# Substitutions in a minibinder against a bacterial EndoU nuclease domain

The target was an EndoU nuclease domain-containing protein from the bacterium Cellulosilyticum lentocellum, and the binder was a helical miniprotein of 79 residues.

Target sequence: MPHSPYEFLDDTVEHIFNGKVEKIGAPNQYVTGWHYQAEFNPQGNKITKLVEGPDEYGTIIAEVEIQGIPKKQPSTFFSSQYTTEEVVDMIMQAHMNKARVPGTRNCFRGVADNGMCIEMFLAGDGTNIADVITAYPIHTSTLK

Starting binder sequence: PPRLPELDEDQKREIDRIIREEATSPEVMEEVKKAKEQSRNIDQFINALEERAERLGSEALLVIAERLDELVKLMAKLY

Here is the predicted structure of the unmutated complex.
């Protein structure tokens, strides 16, 4: 059965909630993603340095290791105060009102019902939920 | 404002390889150079290539833009 355009790809869900090891050309191997502060982390992911403390939505920015490997970019995290289902709903809400970030090809920002700004990268023309590659909240300090 | 991560050396080499493979005429290479001069980042570079491809009817410029766009979408996973 073809994947529904109204559902996130499994790969995207894994990327956002758990992070992944990715290959982007040989010999490059990177760890990527992980944007949700889960209570339990069986992969051994860890926050190694807090960059920005919680904002009004509980969002933090932190340097991380994913599966024991340092990620090159800090991660911005959805707080564990939200369930994974709530996070999915917030991303879908932001996608409905998204606007492209000027000067970018595939970076978009939208706003969830609670006011959280969510940034996302979209494949294709970006009209479908299945087009979402990654999504994470924008820490309020970076919106000034 | 949000941006893709800065290009590392492997990514720069891949971009250069794509350009060398597709810009086989001096005319196409000159247009690639003009697009690069207009651009402050890879997204702007791809946009410039697409605009020039459309204006000039250049298949080579369009193919370059398409291949670089695929690379940029893979790079989006670095976030």
């Amino acid at each position: 059965m073809p994947h529904s355009p109204y559902e996130f790809l499994d790969d995207t869900v894994e990327h956002i909630f758990n992070g992944k090891v990715e290959k982007i050309g040989a010999p490059n191997q990177y760890v990527t993603g992980w944007h949700y502060q889960a209570e339990f982390n069986p992969q051994g992911n860890k926050i190694t340095k807090l960059v920005e403390g919680p904002d009004e939505y509980g969002t933090i920015i932190a340097e991380v290791e994913i599966q024991g490997i340092p990620k090159k970019q800090p991660s911005t995290f959805f707080s564990s105060q939200y369930t994974t289902e709530e996070v999915v709903d917030m991303i879908m809400q932001a996608h409905m009102n998204k606007a492209r970030v000027p000067g970018t090809r595939n970076c978009f920002r939208g706003v969830a019902d609670n006011g959280m700004c969510i940034e996302m990268f979209l494949a294709g023309d970006g009209t479908n939920i299945a087009d979402v590659i990654t999504a994470y909240p924008i820490h309020t300090s970076t919106l000034k | 404002p949000p941006r893709l991560p800065e290009l590392d050396e492997d990514q720069k080499r891949e971009i250069d390889r794509i350009i060398r493979e597709e810009a086989t005429s001096p005319e196409v290479m000159e247009e690639v150079k003009k697009a690069k001069e207009q651009s402050r980042n890879i997204d702007q570079f791809i946009n410039a290539l697409e605009e020039r491809a459309e204006r000039l009817g250049s298949e080579a410029l369009l193919v370059i833009a398409e291949r670089l766009d695929e690379l940029v979408k893979l790079m989006a996973k670095l976030y």

The site on the target included strand residues Tyr30, Thr32, Phe121, Ile133 and Tyr136, the helical His15, and a loop carrying Thr104, Arg105 and Asn106. The starting binder faced that loop with helix 3 and part of helix 4, while the end of helix 4 and the terminal Tyr79 lay against the strands.

All structures and binding effects here were computational predictions, not experimental measurements. Each trial was made on the best design so far, called the working design.

## Trial 1: L74E

Here is what L74E did in the prediction: it left affinity about the same. The binder's Leu74, in helix 4, had only grazed target Ile24, so little was given up when glutamate made no lasting contact. Binder Lys77 also lost its salt bridge to target Asp11, and binder Leu78 its packing on target Ile24, at no apparent net cost. The starting design was kept.

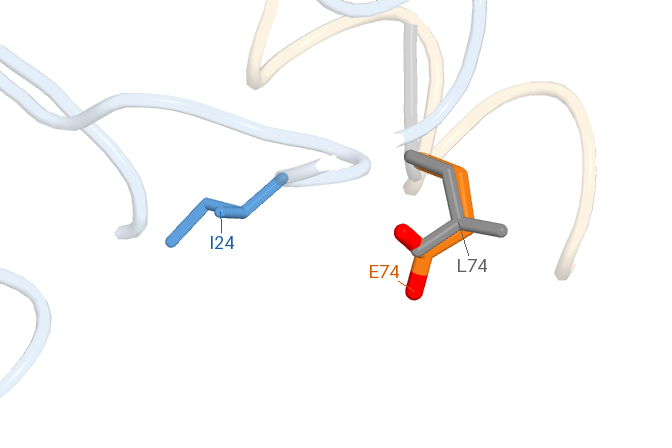
L74E beside target Ile24, with the old side chain in gray, the new one in orange and target residues in blue. These views use one predicted model apiece and draw its polar contacts as dashes; the discussion ignores those that don't recur across predictions.

## Trial 2: E50D and Y79M

Applied to the working design, E50D and Y79M were predicted to be roughly binding-neutral. In binder helix 3, the shorter Asp50 preserved the salt bridge to target Arg105. Binder Met79 packed on target Phe121 and Tyr136 as tyrosine had, while its backbone hydrogen bonds moved from target His15 and Gly33 to His35 and Lys71. Binder Asp43 lost its hydrogen bond to the Arg105 backbone. The retained charge and packing may explain the tolerance, but neither substitution was adopted.

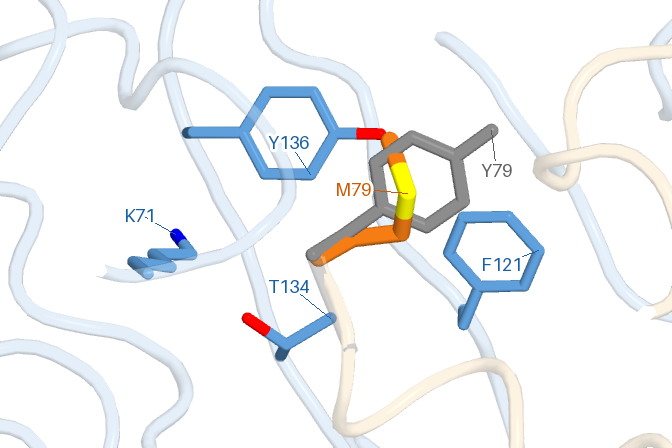
Y79M with target Lys71, Phe121, Thr134 and Tyr136.

## Trial 3: D43G and Y79R

Per the model, D43G with Y79R probably lowered affinity, and the variant could not be placed reliably on the target. Binder Asp43, in helix 3, had packed on target Thr104 and Arg105 and hydrogen-bonded to the latter's backbone. Glycine has no side chain for that job, and binder Arg79 introduced a charge where tyrosine had met aromatic rings. Either could have contributed, and both were discarded.

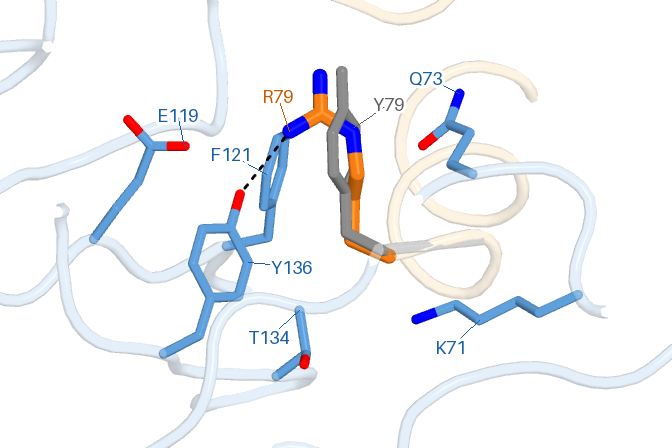
Y79R among target Lys71, Glu119, Phe121 and Tyr136.

## Trial 4: K73T

The modelled effect of K73T was to raise affinity. Binder Lys73, in helix 4, had packed on target Ala123, whereas threonine only brushed target Asn106 and Ile133. These contacts did not explain the gain, although a compact side chain may have let the helix sit more comfortably. Thr73 entered the working design.

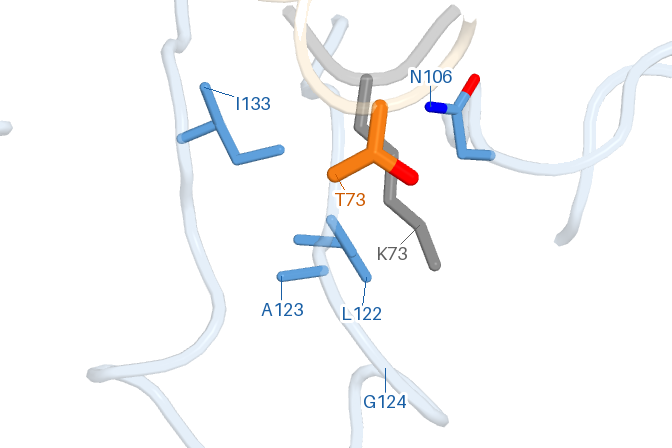
K73T near target Asn106, Ala123 and Ile133.

## Trial 5: N47G and K77R

Together, N47G and K77R were predicted to disfavor binding. Binder Asn47, in helix 3, had hydrogen-bonded to target Arg105, which glycine hardly reached. Binder Arg77 kept lysine's backbone hydrogen bond to target Thr32 and added salt bridges to target Asp11 and Glu22, but approached the like-charged Lys20. Binder Arg3 also lost a salt bridge to target Glu119. These liabilities, with glycine's poor helix propensity, may have outweighed the new pairings. The working design stayed as it was.

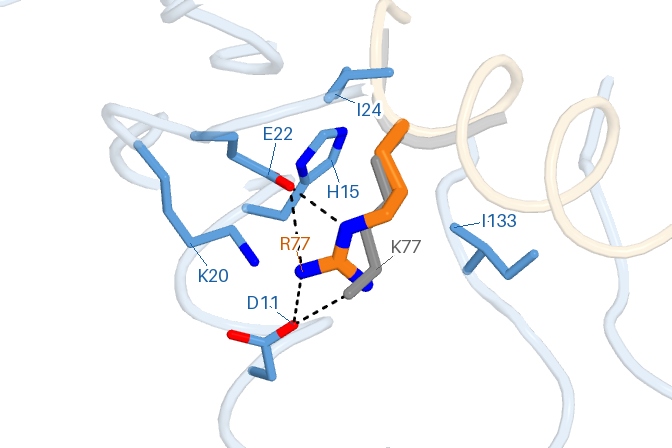
K77R with target Asp11, Lys20 and Glu22.

## Trial 6: L4Y and K77L

According to the model, L4Y with K77L probably weakened binding. In the binder's N-terminal loop, Leu4 had packed on target Phe121, while tyrosine lay on Thr104 instead. Binder Leu77 retained the backbone bond to target Thr32 and added packing on His15, Glu22 and Ile133. The contacts offered no clear reason for the decline, though leucine beside an acidic side chain may have been a poor match. Neither substitution was kept.

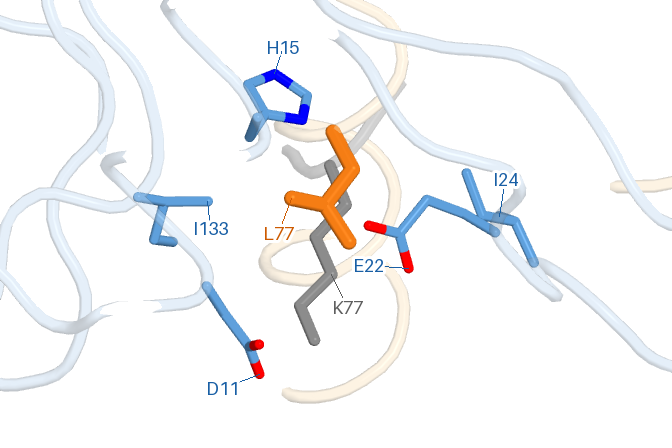
K77L with target His15, Glu22 and Ile133.

## Trial 7: L4I and D69M

For L4I with D69M, the prediction was higher affinity. Binder Ile4 left target Phe121 and only skimmed Gly103 and Thr104. In helix 4, binder Met69 replaced aspartate's salt bridge to target Arg105 with packing on Arg105 and Asn106. Arginine has a hydrocarbon stem that methionine can cover, a plausible benefit that this pair could not isolate. Elsewhere, binder Asp10 and Thr73 gained packing on target Ala26 and Ala123, respectively. Both substitutions were carried forward.

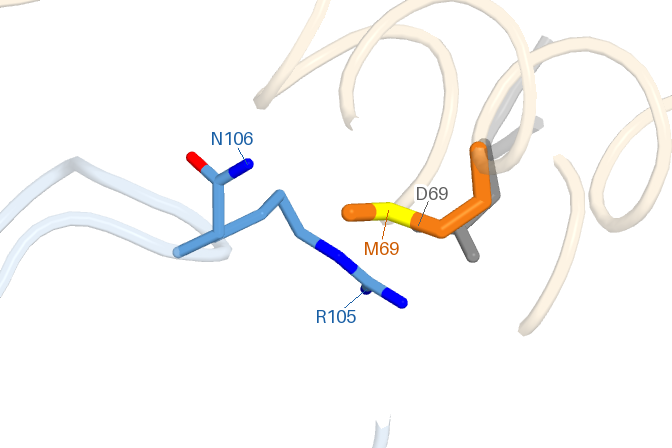
D69M with target Arg105 and Asn106.

## Trial 8: N41S and V72L

Added to the working design, N41S and V72L favored binding in the model. Binder position 41, in a loop, held no stable target contact with either side chain. Binder Val72, in helix 4, had scarcely reached target Asn106, but the longer leucine packed on both Arg105 and Asn106. That closer fit was the likelier explanation, though an indirect effect of serine remained possible. Both were retained.

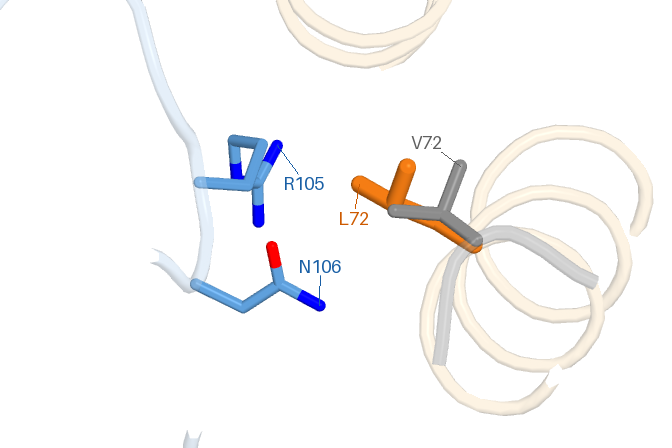
V72L with target Arg105 and Asn106.

## Trial 9: E50Y and L72V

Per the model, E50Y with L72V probably reduced affinity sharply, leaving no dependable binding pose. Tyrosine removed the charge with which binder Glu50 had paired with target Arg105, and valine shortened the binder side chain that had packed on Arg105 and Asn106. Valine had been tolerated earlier, which cast suspicion on Tyr50 or on disturbing both contacts at once. The pair was dropped.

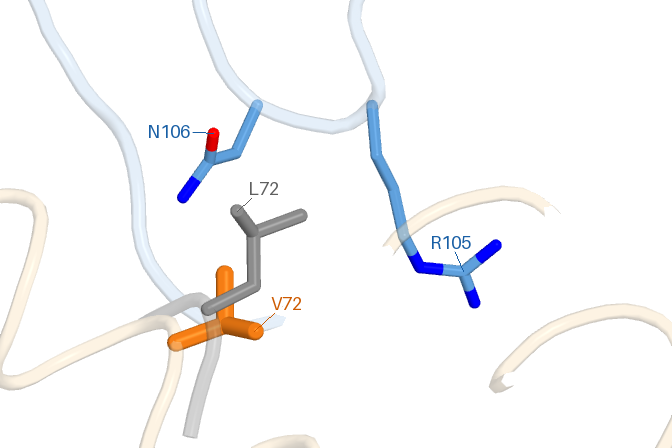
L72V with target Arg105 and Asn106.

## Trial 10: M75R and Y79R

The computed effect of M75R with Y79R was lower affinity. Binder position 75, in helix 4, traded a glancing contact with target Ile24 for one with Asn106. Binder Arg79 still packed on target Phe121 and Tyr136 and added a hydrogen bond to Tyr136, but its backbone partners changed from His15 and Thr134 to His35 and Lys71. Binder Asp8 and Asp10 lost hydrogen bonds to target Tyr30 and Asn28, though Asp10 gained a salt bridge to target Lys23. This mixed exchange pointed to no single cause, and neither arginine was kept.

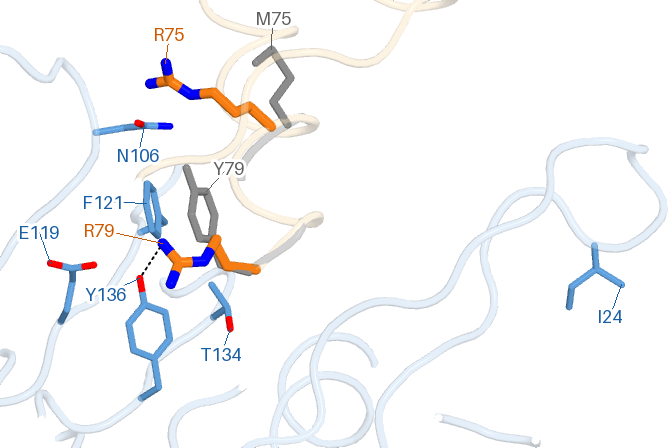
M75R and Y79R with target Ile24, Asn106, Phe121 and Tyr136.

## Trial 11: P5E and L74E

On the working design, P5E and L74E were predicted to favor binding. Binder Pro5, in the N-terminal loop, had brushed target Gln73, and binder Leu74 had by now packed on target Ile24. Neither glutamate made a persistent contact. The pose shifted, and binder Asp10 gained a salt bridge to target Lys23, while the binder lost contacts including Asp8 with target Tyr30 and Leu78 with target Ile24. The benefit therefore seemed indirect. L74E alone had been neutral, but on a different background, so the credit remained uncertain. Both were adopted.

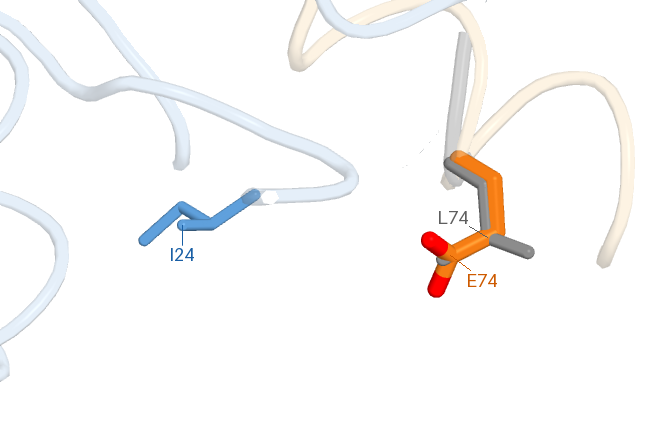
L74E beside target Ile24.

## Trial 12: T73L

The model indicated that T73L probably lowered affinity. Binder Thr73 had lightly touched target Asn106, Ala123 and Ile133, whereas leucine packed on Ala123. Binder Ile46 and Tyr79 also gained packing, on target Arg105 and Tyr136 respectively, so added contact did not track the outcome. Both lysine and leucine had now fared worse than threonine, suggesting that this position suited a small side chain. Thr73 stayed.

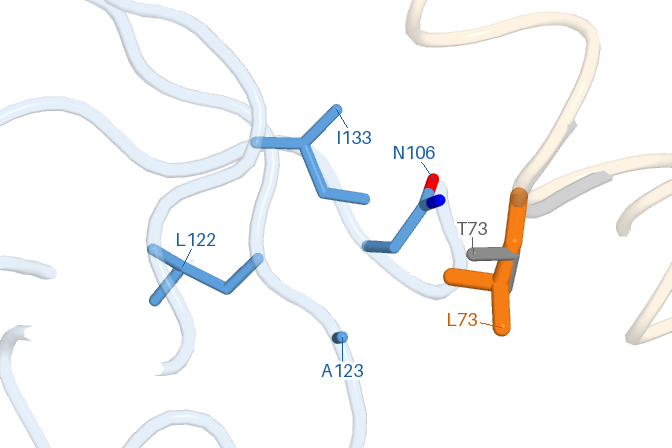
T73L near target Asn106, Ala123 and Ile133.

## Trial 13: A76E and Y79I

Here is what A76E with Y79I did in the prediction: affinity fell steeply, and no trustworthy pose emerged. Binder Ala76, in helix 4, had packed on target Phe121 and Ile133, so glutamate would have pushed a larger, charged group against a hydrophobic patch. Branched isoleucine might also have disturbed binder position 79, whose backbone had bonded to target His15 and Thr134. The effects could not be separated, and both substitutions were rejected.

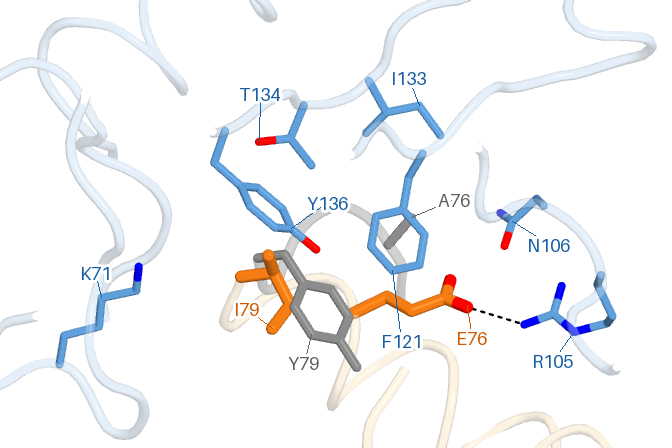
A76E and Y79I with target Phe121, Ile133, Thr134 and Tyr136.

## Trial 14: D10Q and S41L

In combination, D10Q and S41L were predicted to disfavor binding strongly, and the complex could not be modelled with confidence. Glutamine removed the charge that binder Asp10, in helix 1, had used to pair with target Lys23. Leucine added bulk where binder Ser41 had just reached target Gly103. Earlier designs had managed without that salt bridge, so crowding in the binder loop may have contributed. Neither change was retained.

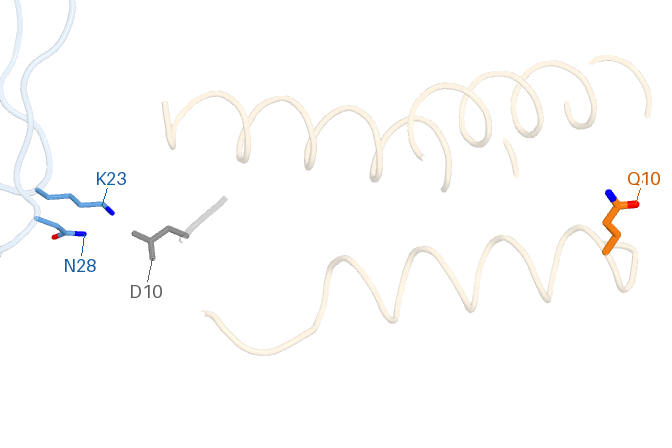
D10Q with target Lys23 and Asn28, the variant overlaid on the earlier design's pose.

## Trial 15: D43W and L78F

By the model's estimate, D43W with L78F probably weakened binding greatly, with no reliable placement on the target. Tryptophan could not reproduce binder Asp43's acceptance of a hydrogen bond from the target Arg105 backbone, and may have crowded that loop. At the end of helix 4, phenylalanine also enlarged binder Leu78, which had packed on target Tyr30. The working design was unchanged.

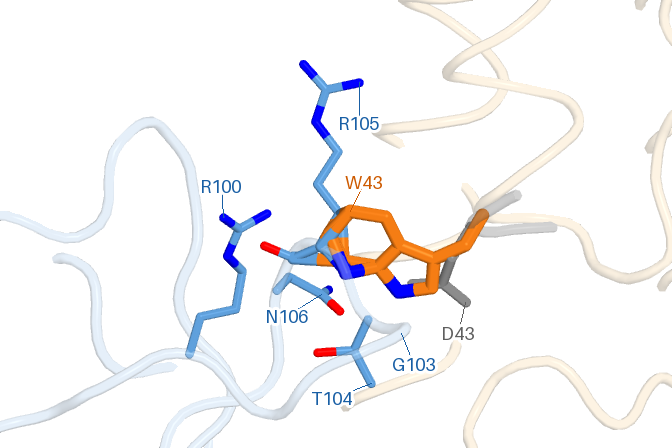
D43W beside target Gly103, Thr104, Arg105 and Asn106.

## Trial 16: Y79N

Y79N left the predicted affinity essentially unchanged. Binder Asn79 kept the backbone hydrogen bond to target His15 and the packing on Phe121, but not the bond to Thr134. Binder Asp10 also lost its salt bridge to target Lys23. Neither that bridge nor an aromatic ring at the binder's terminus thus appeared essential. Tyr79 remained in place.

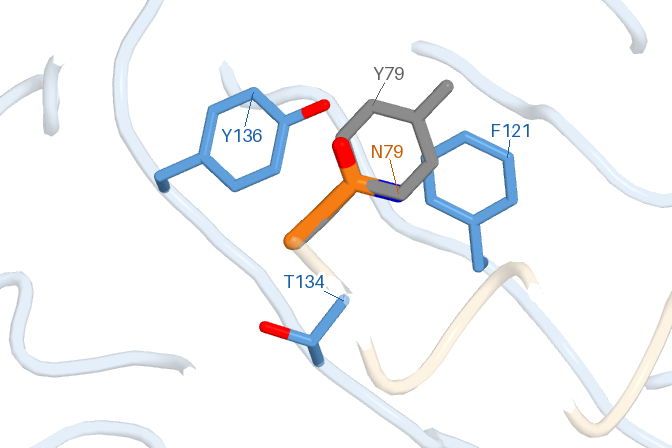
Y79N with target Phe121, Thr134 and Tyr136.

## Trial 17: D43R and I46W

Applied to the working design, D43R and I46W were predicted to impair binding severely, and no credible pose was found. Arginine reversed the charge at binder position 43, next to target Arg105. Tryptophan added a large ring to helix 3 where binder Ile46 had only grazed that arginine. Repulsion and crowding were both plausible, and the pair was discarded.

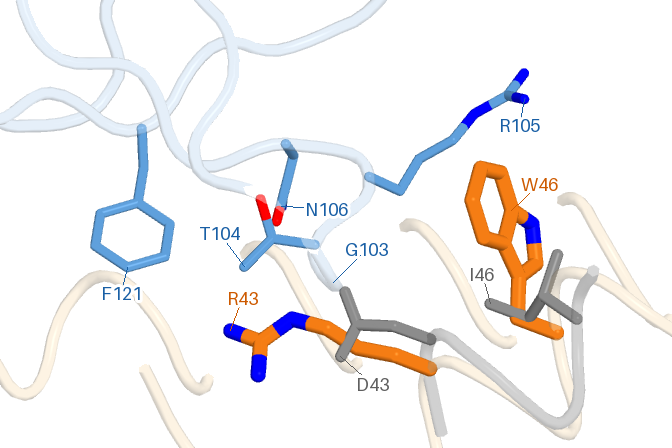
D43R and I46W with target Thr104, Arg105, Asn106 and Phe121.

## What the target wanted from a binder

The best design came from trial 11 and carried L4I, P5E, N41S, D69M, V72L, K73T and L74E. It was predicted to bind far better than the start, with a confidently modelled interface.

Final binder sequence: PPRIEELDEDQKREIDRIIREEATSPEVMEEVKKAKEQSRSIDQFINALEERAERLGSEALLVIAERLMELLTEMAKLY

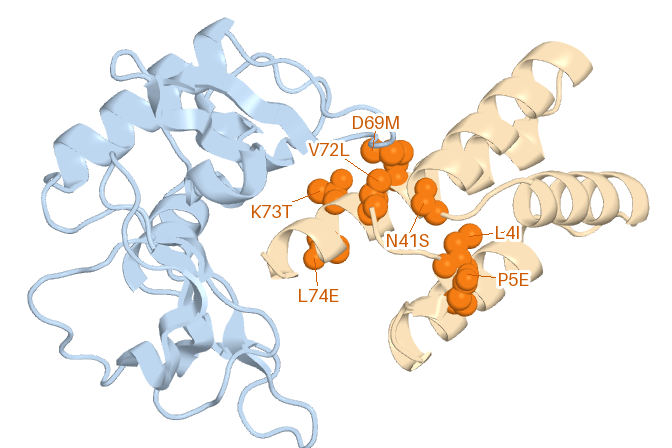
The final complex, with the target in pale blue, the binder in pale orange and side chains differing from the start as orange spheres.

The predictions favored surrounding target Arg105 with complementary chemistry. From binder helix 3, Asp43 and Asn47 supplied hydrogen bonds and Glu50 a salt bridge, a role aspartate could also fill. From helix 4, hydrophobic Met69 and Leu72 packed against the same arginine, with Leu72 also covering target Asn106.

Further along the binder, the predictions favored compact Thr73, small nonpolar Ala76 against target Phe121 and Ile133, and Leu78 against target Tyr30. Binder position 79 contributed backbone hydrogen bonds and packing on Phe121, and accepted tyrosine, methionine or asparagine. Binder Asp10's pairing with target Lys23 seemed optional.

The clearest thing to avoid was leucine in place of Thr73, which was tested alone. The predictions also argued against replacing binder Asp43, removing the polar groups at 47 or 50, placing a charge at 76 or arginine at 79, and adding bulk at 41, 46 or 78, although each of those warnings rested on paired substitutions.